Student: The target is the restriction system protein Mrr-like N-terminal domain-containing protein from the Parcubacteria group: MFKSSFPGKWGVEDLIVFSLYLSGKDKKQGLDFEDLTNECFKNFPQVFCLKKYPVWPDTRKLDRPLRDLRRKGLIKNDIKWRFFLTAKGEKIAREASKLLSQKKLFNF

The starting nanobody, numbered sequentially, is: QVQLVESGGGLVQAGGSLRLSCAASGSISNALIMGWYRQAPGKQRELVAAILRNRPANYADSVKGRFTLSRDNAKNTVYLQMNSLKPEDTAVYYCNVEKGGDYWGQGTQVTVSS

The two are predicted to dock like this:
Amino acid sequence: MFKSSFPGKWGVEDLIVFSLYLSGKDKKQGLDFEDLTNECFKNFPQVFCLKKYPVWPDTRKLDRPLRDLRRKGLIKNDIKWRFFLTAKGEKIAREASKLLSQKKLFNF
Amino acid sequence: QVQLVESGGGLVQAGGSLRLSCAASGSISNALIMGWYRQAPGKQRELVAAILRNRPANYADSVKGRFTLSRDNAKNTVYLQMNSLKPEDTAVYYCNVEKGGDYWGQGTQVTVSS
């Protein structure tokens, strides 16, 4: 379970991109909607949980952000609706990974 | 809760090698961060090498190609193979695991002489 030391000024879109990156399945396998929701929830439950029932994920948290991320060219999907990082999305995720490794906090 | 114990530090001549080990008291699988950081006298603690989840290790530019981070999840141990050591590598090396909390070892001294 993530401590809150990482998420700061990053919005839901950033957390989705980073969760897809952390999964290691962002280039070849992809993650479908349910798998991506699960990754986001496991990594950032405070953001992706149902507020009334925090042990369960809130899938609605991904709907608009996924459309926006596709429009921005940060993620893409295949015909089976598996999600992948684009080169642009991967660059952002790698930079975030480097900063987190250096213990430099991001505000979300 | 995870307790971390470093070993393998010491005195070595420039060009030499050392292998640092970090034994964890609990499981390190699925840790957000597993890695090594170092602090030389008068300087801030800095990244040496770290693994985030299922991604390849991140290395400081100054150690790329010389140091290799690895892990053995069955033994709950993280390793740092340090080759082609330079006097600039002299520091206290700290093991770090971030998994539900941020855990640090006590540190092990590495001294590289000319």

Tutor: The structures and binding effects here are predictions, so experiments might show something different.

Student: Is binding up, down or flat after mutating the binder's arginine 53 to phenylalanine and lysine 99 to tyrosine?

Tutor: Far down, in the prediction. Arg53, in CDR2, rests against the target's Leu22 and hydrogen-bonds to its Asn43, while Lys99, in CDR3, has no stable partner. The variant has no reliable binding pose. Losing the hydrogen bond may matter, but the two mutations cannot be separated.

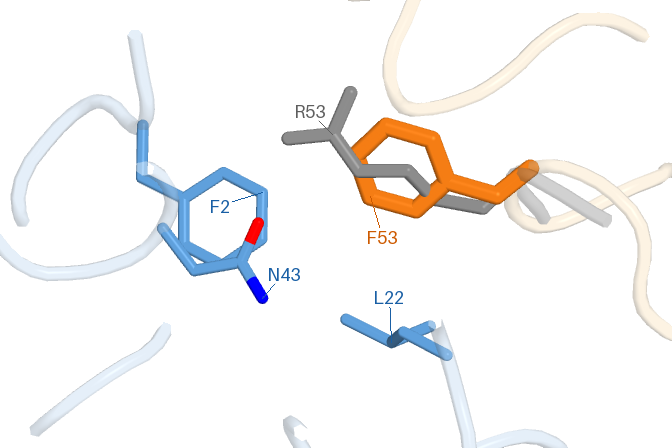
Arginine 53 to phenylalanine, overlaid on the starting pose, with the old side chain gray, the new orange, and target Phe2, Leu22 and Asn43 blue. These views use one predicted model apiece and draw its polar contacts as dashes; some don't hold up in repeat predictions, and the text doesn't count them.

Student: Is glycine 101 to proline harmful or helpful?

Tutor: Very harmful, as modelled. This CDR3 glycine makes no lasting target contact, so contacts don't explain why the pose becomes uncertain. Proline may restrict a backbone shape the loop needs.

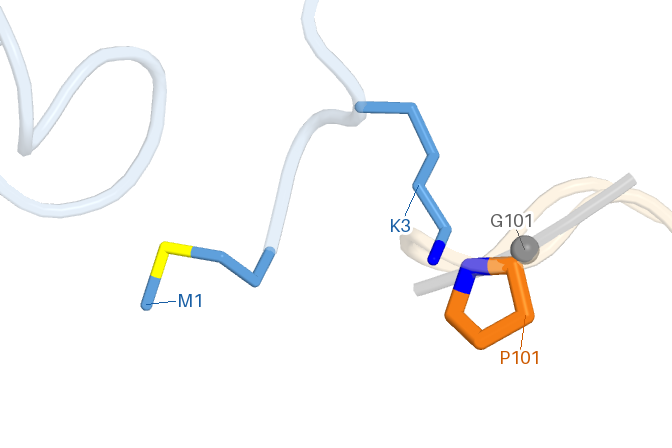
Glycine 101 to proline, overlaid near target Met1 and Lys3.

Student: Is glutamate 98 to glycine with aspartate 102 to asparagine a gain or a loss for binding?

Tutor: A large predicted loss. Both CDR3 acids form salt bridges with the target's Lys103. The variant removes both charges and cannot be placed with confidence, suggesting that charge pairing helps anchor this loop.

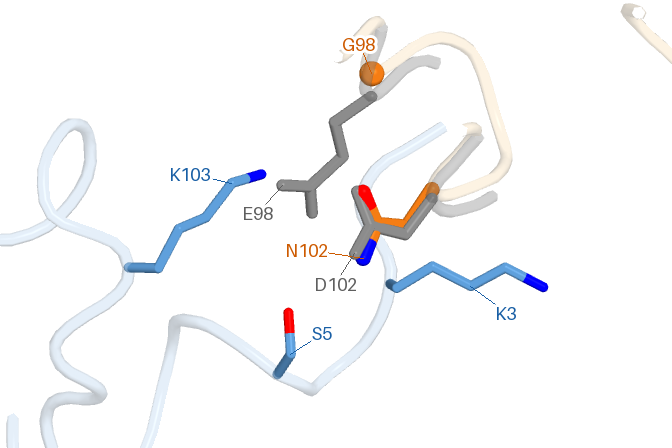
Glutamate 98 to glycine and aspartate 102 to asparagine, overlaid near target Lys3, Ser5 and Lys103.

Student: Would arginine 55 to leucine make a stronger or a weaker candidate?

Tutor: Much weaker, by prediction. Arg55, in CDR2, lies against target Tyr21 and Leu22, hydrogen-bonds to the Tyr21 backbone and pairs with Asp26. Leucine can supply neither polar interaction, which may be why no convincing pose emerges.

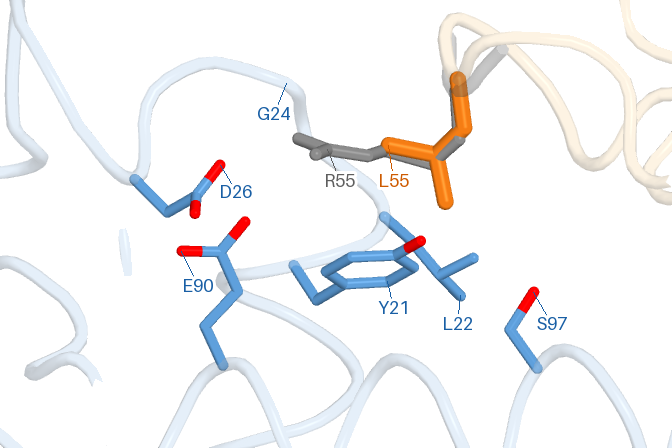
Arginine 55 to leucine, overlaid near target Tyr21, Leu22 and Asp26.

Student: Up, down or flat: binding after leucine 52 to serine?

Tutor: Up, as computed, and this variant replaces the starting design as the baseline. Leu52, in CDR2, touches target Ser97, Leu100 and Ser101. The smaller serine hydrogen-bonds to Ser97, and the pose shifts, bringing binder Leu32 against target Leu22, Asn43 and Phe44. These gains apparently outweigh the losses: binder Tyr37 leaves target Lys103, Arg55 leaves target Leu22, and Asn58 loses its hydrogen bond to target Ser101.

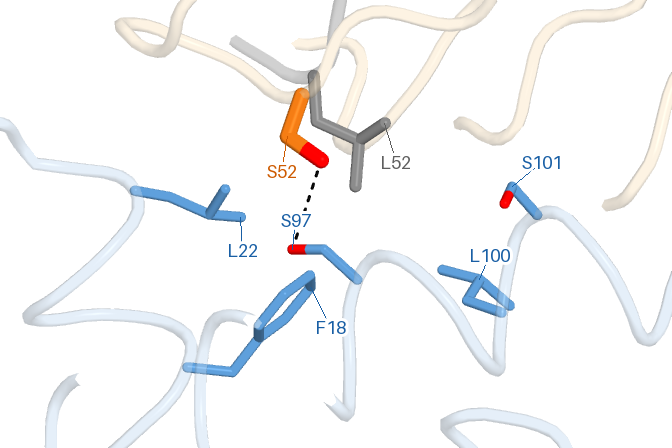
Leucine 52 to serine, beside target Ser97, Leu100 and Ser101.

Student: Is asparagine 54 to arginine harmful or helpful on that baseline?

Tutor: Very harmful, the prediction says. Asn54, in CDR2, hydrogen-bonds to the target backbone at Leu22 and Ser23. Arginine keeps the packing against Ser23 and Gly24 but loses the Ser23 bond, and binder Ile33 slips off target Ser101. The short amide seems to fit this backbone better.

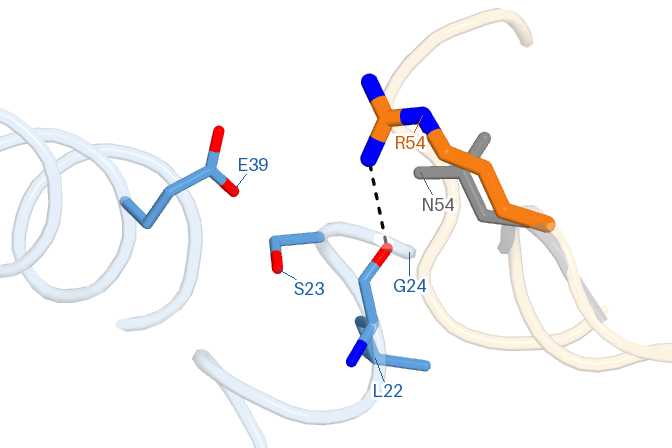
Asparagine 54 to arginine, beside target Leu22, Ser23 and Gly24.

Student: In your view, is leucine 32 to lysine a gain or a loss?

Tutor: A heavy loss is expected. Leu32, in CDR1, meets the largely hydrophobic target patch of Leu22, Asn43 and Phe44. Burying a charge there is probably costly, and the variant has no dependable pose.

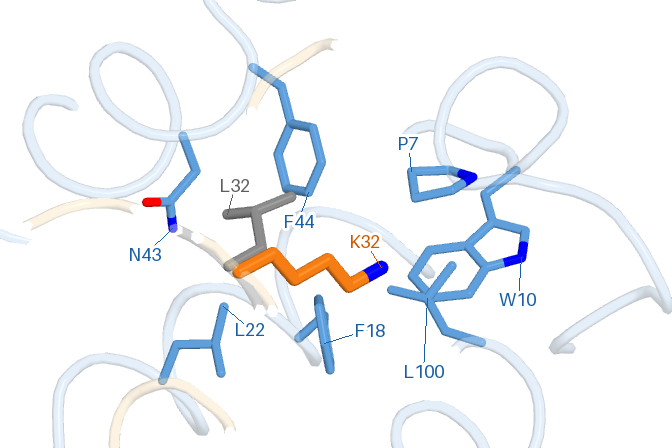
Leucine 32 to lysine, overlaid near target Leu22, Asn43 and Phe44.

Student: Would the arginine 53 to methionine variant be stronger or weaker?

Tutor: Far weaker, as modelled. In this baseline, Arg53 adds a salt bridge with target Glu39 to its Leu22 and Asn43 contacts. Methionine is long but uncharged, and leaves the pose unresolved, so the polar tip appears important.

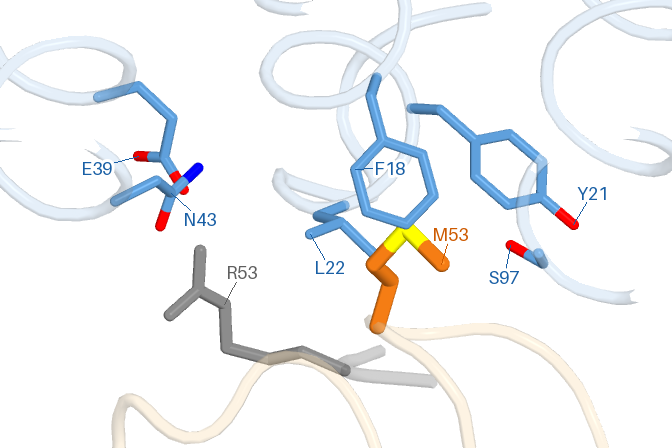
Arginine 53 to methionine, overlaid near target Leu22, Glu39 and Asn43.

Student: Is binding up, down or flat after leucine 32 to serine and serine 52 to glutamine?

Tutor: Predicted binding is sharply down, with no trustworthy pose. Serine offers little surface to the target's Leu22 and Phe44, while glutamine may be too long to keep the hydrogen bond to its Ser97. Either could be responsible.

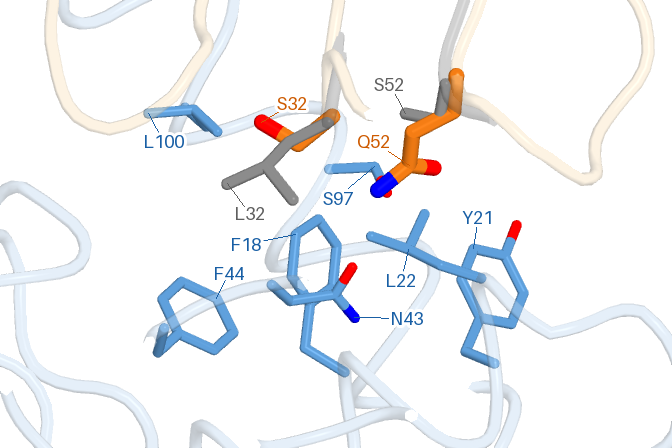
Leucine 32 to serine and serine 52 to glutamine, overlaid near target Leu22, Phe44 and Ser97.

Student: Is leucine 32 to glutamine with arginine 55 to isoleucine harmful or helpful?

Tutor: Severely harmful, by prediction. Glutamine brings a polar group to the hydrophobic patch, and isoleucine cannot reproduce arginine's bonds to target Asp26 and the Tyr21 backbone. Both may contribute to the variant's uncertain placement.

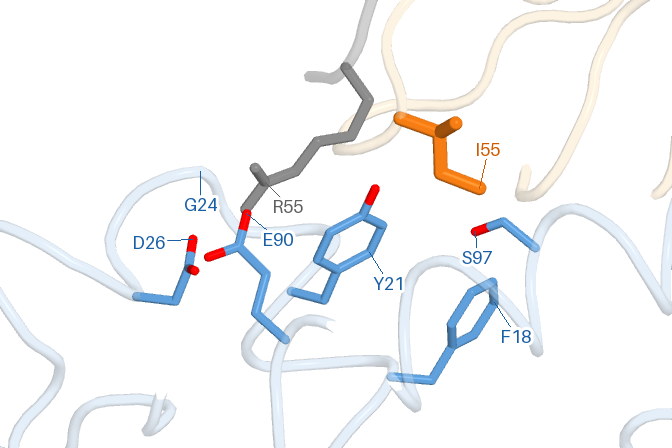
Arginine 55 to isoleucine, overlaid near target Tyr21, Asp26 and Glu90.

Student: Would you call isoleucine 33 to serine a gain or a loss?

Tutor: A large computed loss. Ile33, in CDR1, leans on the target helix at Leu100 and Ser101. Serine probably lacks the nonpolar bulk to cover that surface, and no clear pose remains.

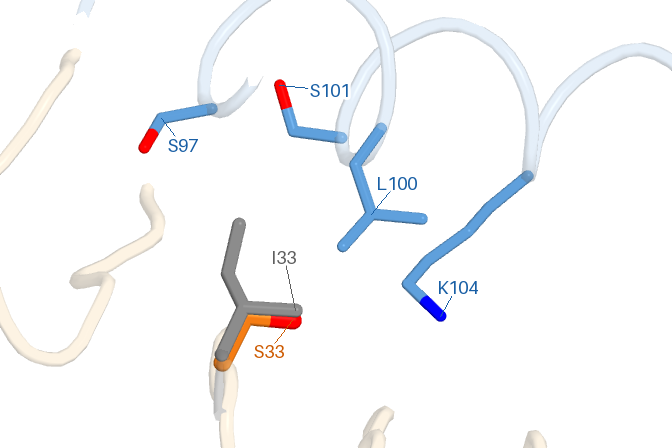
Isoleucine 33 to serine, overlaid near target Leu100 and Ser101.

Student: Would leucine 32 to glycine give a stronger or a weaker candidate?

Tutor: Much weaker, in the prediction. Glycine leaves no side chain to meet target Leu22, Asn43 and Phe44, and the pose is doubtful. Simply vacating this patch seems costly, even without adding a charge.

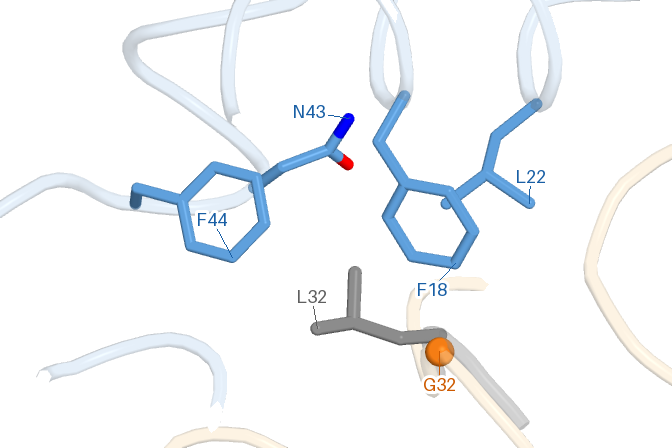
Leucine 32 to glycine, overlaid near target Phe18, Leu22, Asn43 and Phe44.

Student: Up, down or flat: binding after asparagine 96 to isoleucine and glutamate 98 to aspartate?

Tutor: Far down, as computed. In the shifted baseline pose, both CDR3 residues engage target Lys104 rather than Lys103. Aspartate keeps the salt bridge, but isoleucine loses asparagine's hydrogen bond and packing. Binder Ile33 also parts from target Ser101, and Tyr37 from target Lys104. The contacts point toward position 96, though neither mutation is tested alone.

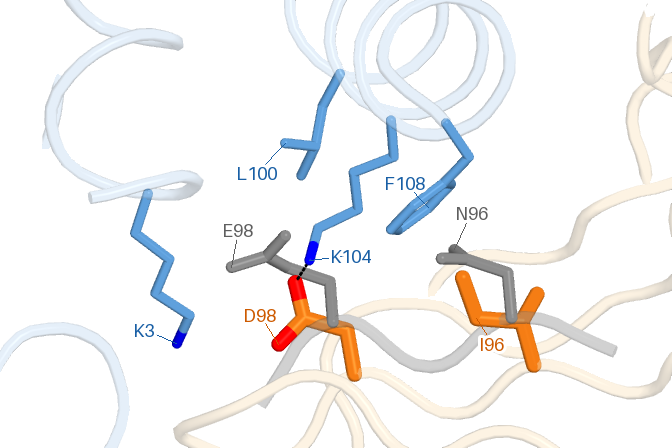
Asparagine 96 to isoleucine and glutamate 98 to aspartate, beside target Leu100, Lys104 and Phe108.

Student: Is arginine 53 to threonine with arginine 55 to lysine harmful or helpful?

Tutor: It is expected to be very harmful, and no credible pose appears. Threonine is neutral and probably too short to reach target Glu39 and Asn43. Lysine retains a charge for target Asp26 but lacks arginine's forked hydrogen-bonding group. Their separate effects are unknown.

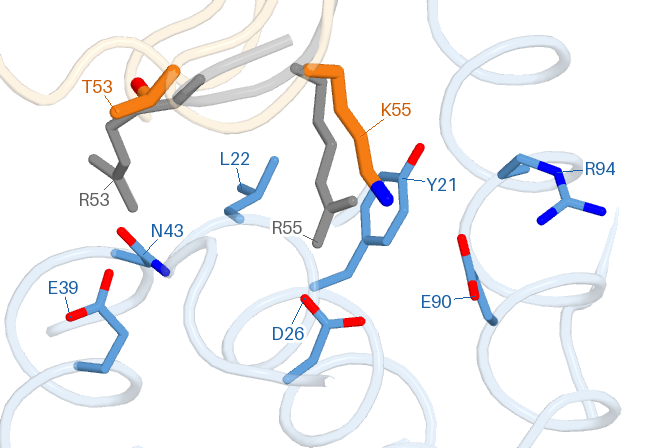
Arginine 53 to threonine and arginine 55 to lysine, overlaid near target Asp26, Glu39 and Asn43.

Student: Is leucine 32 to phenylalanine with alanine 50 to valine a gain or a loss?

Tutor: A large predicted gain, and both mutations join Ser52 in the baseline. Phe32 keeps leucine's contacts and also reaches target Phe6 and Phe18, plausibly filling out an aromatic cluster. In CDR2, Val50 sits against target Ser101, which alanine only grazes. Binder Ile33 trades target Ser101 for Ser97, and Asp102 gains packing against target Lys104. Both larger side chains add contact, so neither earns sole credit.

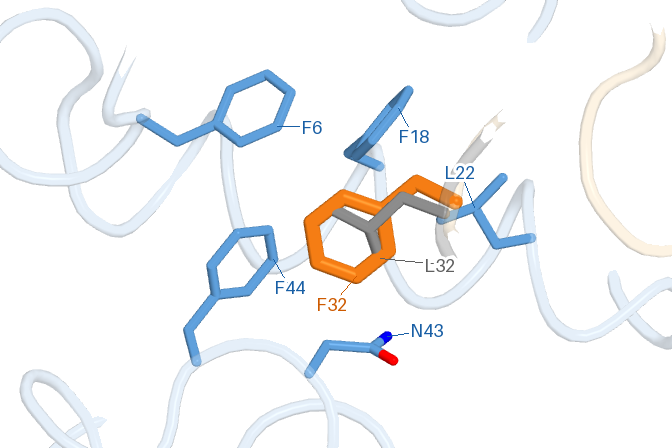
Leucine 32 to phenylalanine, among target Phe6, Phe18, Leu22, Asn43 and Phe44.

Student: Would the arginine 53 to leucine variant be stronger or weaker than this baseline?

Tutor: Far weaker, as modelled, with no secure pose. Leucine might still touch target Leu22, but cannot replace the salt bridge to Glu39 or the hydrogen bond to Asn43. As with methionine, hydrophobic contact alone seems insufficient.

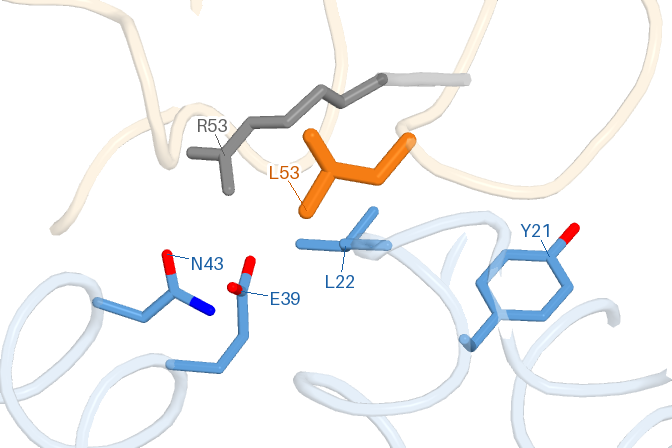
Arginine 53 to leucine, overlaid near target Leu22, Glu39 and Asn43.

Student: Is binding up, down or flat after tyrosine 103 to aspartate?

Tutor: Steeply down, by prediction. Binder Tyr103, in CDR3, has no persistent target partner, so contacts leave the loss of a reliable pose unexplained. The ring may support the loop's shape.

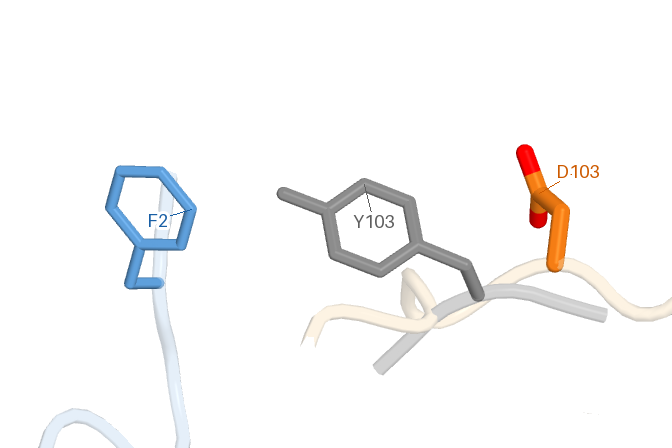
Tyrosine 103 to aspartate, overlaid near target Phe2.

Student: Which design is best overall?

Tutor: The one carrying leucine 32 to phenylalanine, alanine 50 to valine and leucine 52 to serine. It is predicted to be far better than the start, with a confidently modelled interface: QVQLVESGGGLVQAGGSLRLSCAASGSISNAFIMGWYRQAPGKQRELVAVISRNRPANYADSVKGRFTLSRDNAKNTVYLQMNSLKPEDTAVYYCNVEKGGDYWGQGTQVTVSS

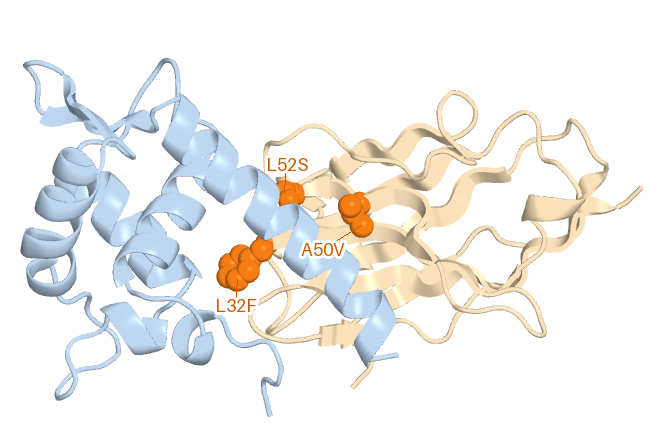
The final complex, with the target pale blue, the binder pale orange and the mutated side chains as orange spheres.

Student: What does this target want from a binder?

Tutor: The predictions favor a large hydrophobic residue at binder position 32, facing the target's phenylalanine cluster, with Phe32 and Val50 the best combination tried. Along the target helix from Ser97 to Ser101, they favor nonpolar Ile33 and Val50 beside a small, hydrogen-bonding Ser52.

Around that core, they favor polar partners: binder Arg53 for target Glu39 and Asn43, Asn54 for the target backbone at Leu22 and Ser23, and Arg55 for target Tyr21, Asp26 and Glu90. The binder's Asn96, Glu98 and Asp102 give target Lys104 an amide and two acids. Framework residues Tyr37, Arg45, Leu47, Tyr94 and Trp104, never varied here, cover the target's C-terminal stretch.

The predictions argue against shrinking or charging position 32, making 33 small and polar, putting arginine at 54, swapping Arg53 or Arg55 for hydrophobic residues, or removing both CDR3 acids. They also disfavor proline at binder position 101 and aspartate at 103, even though neither position steadily touches the target.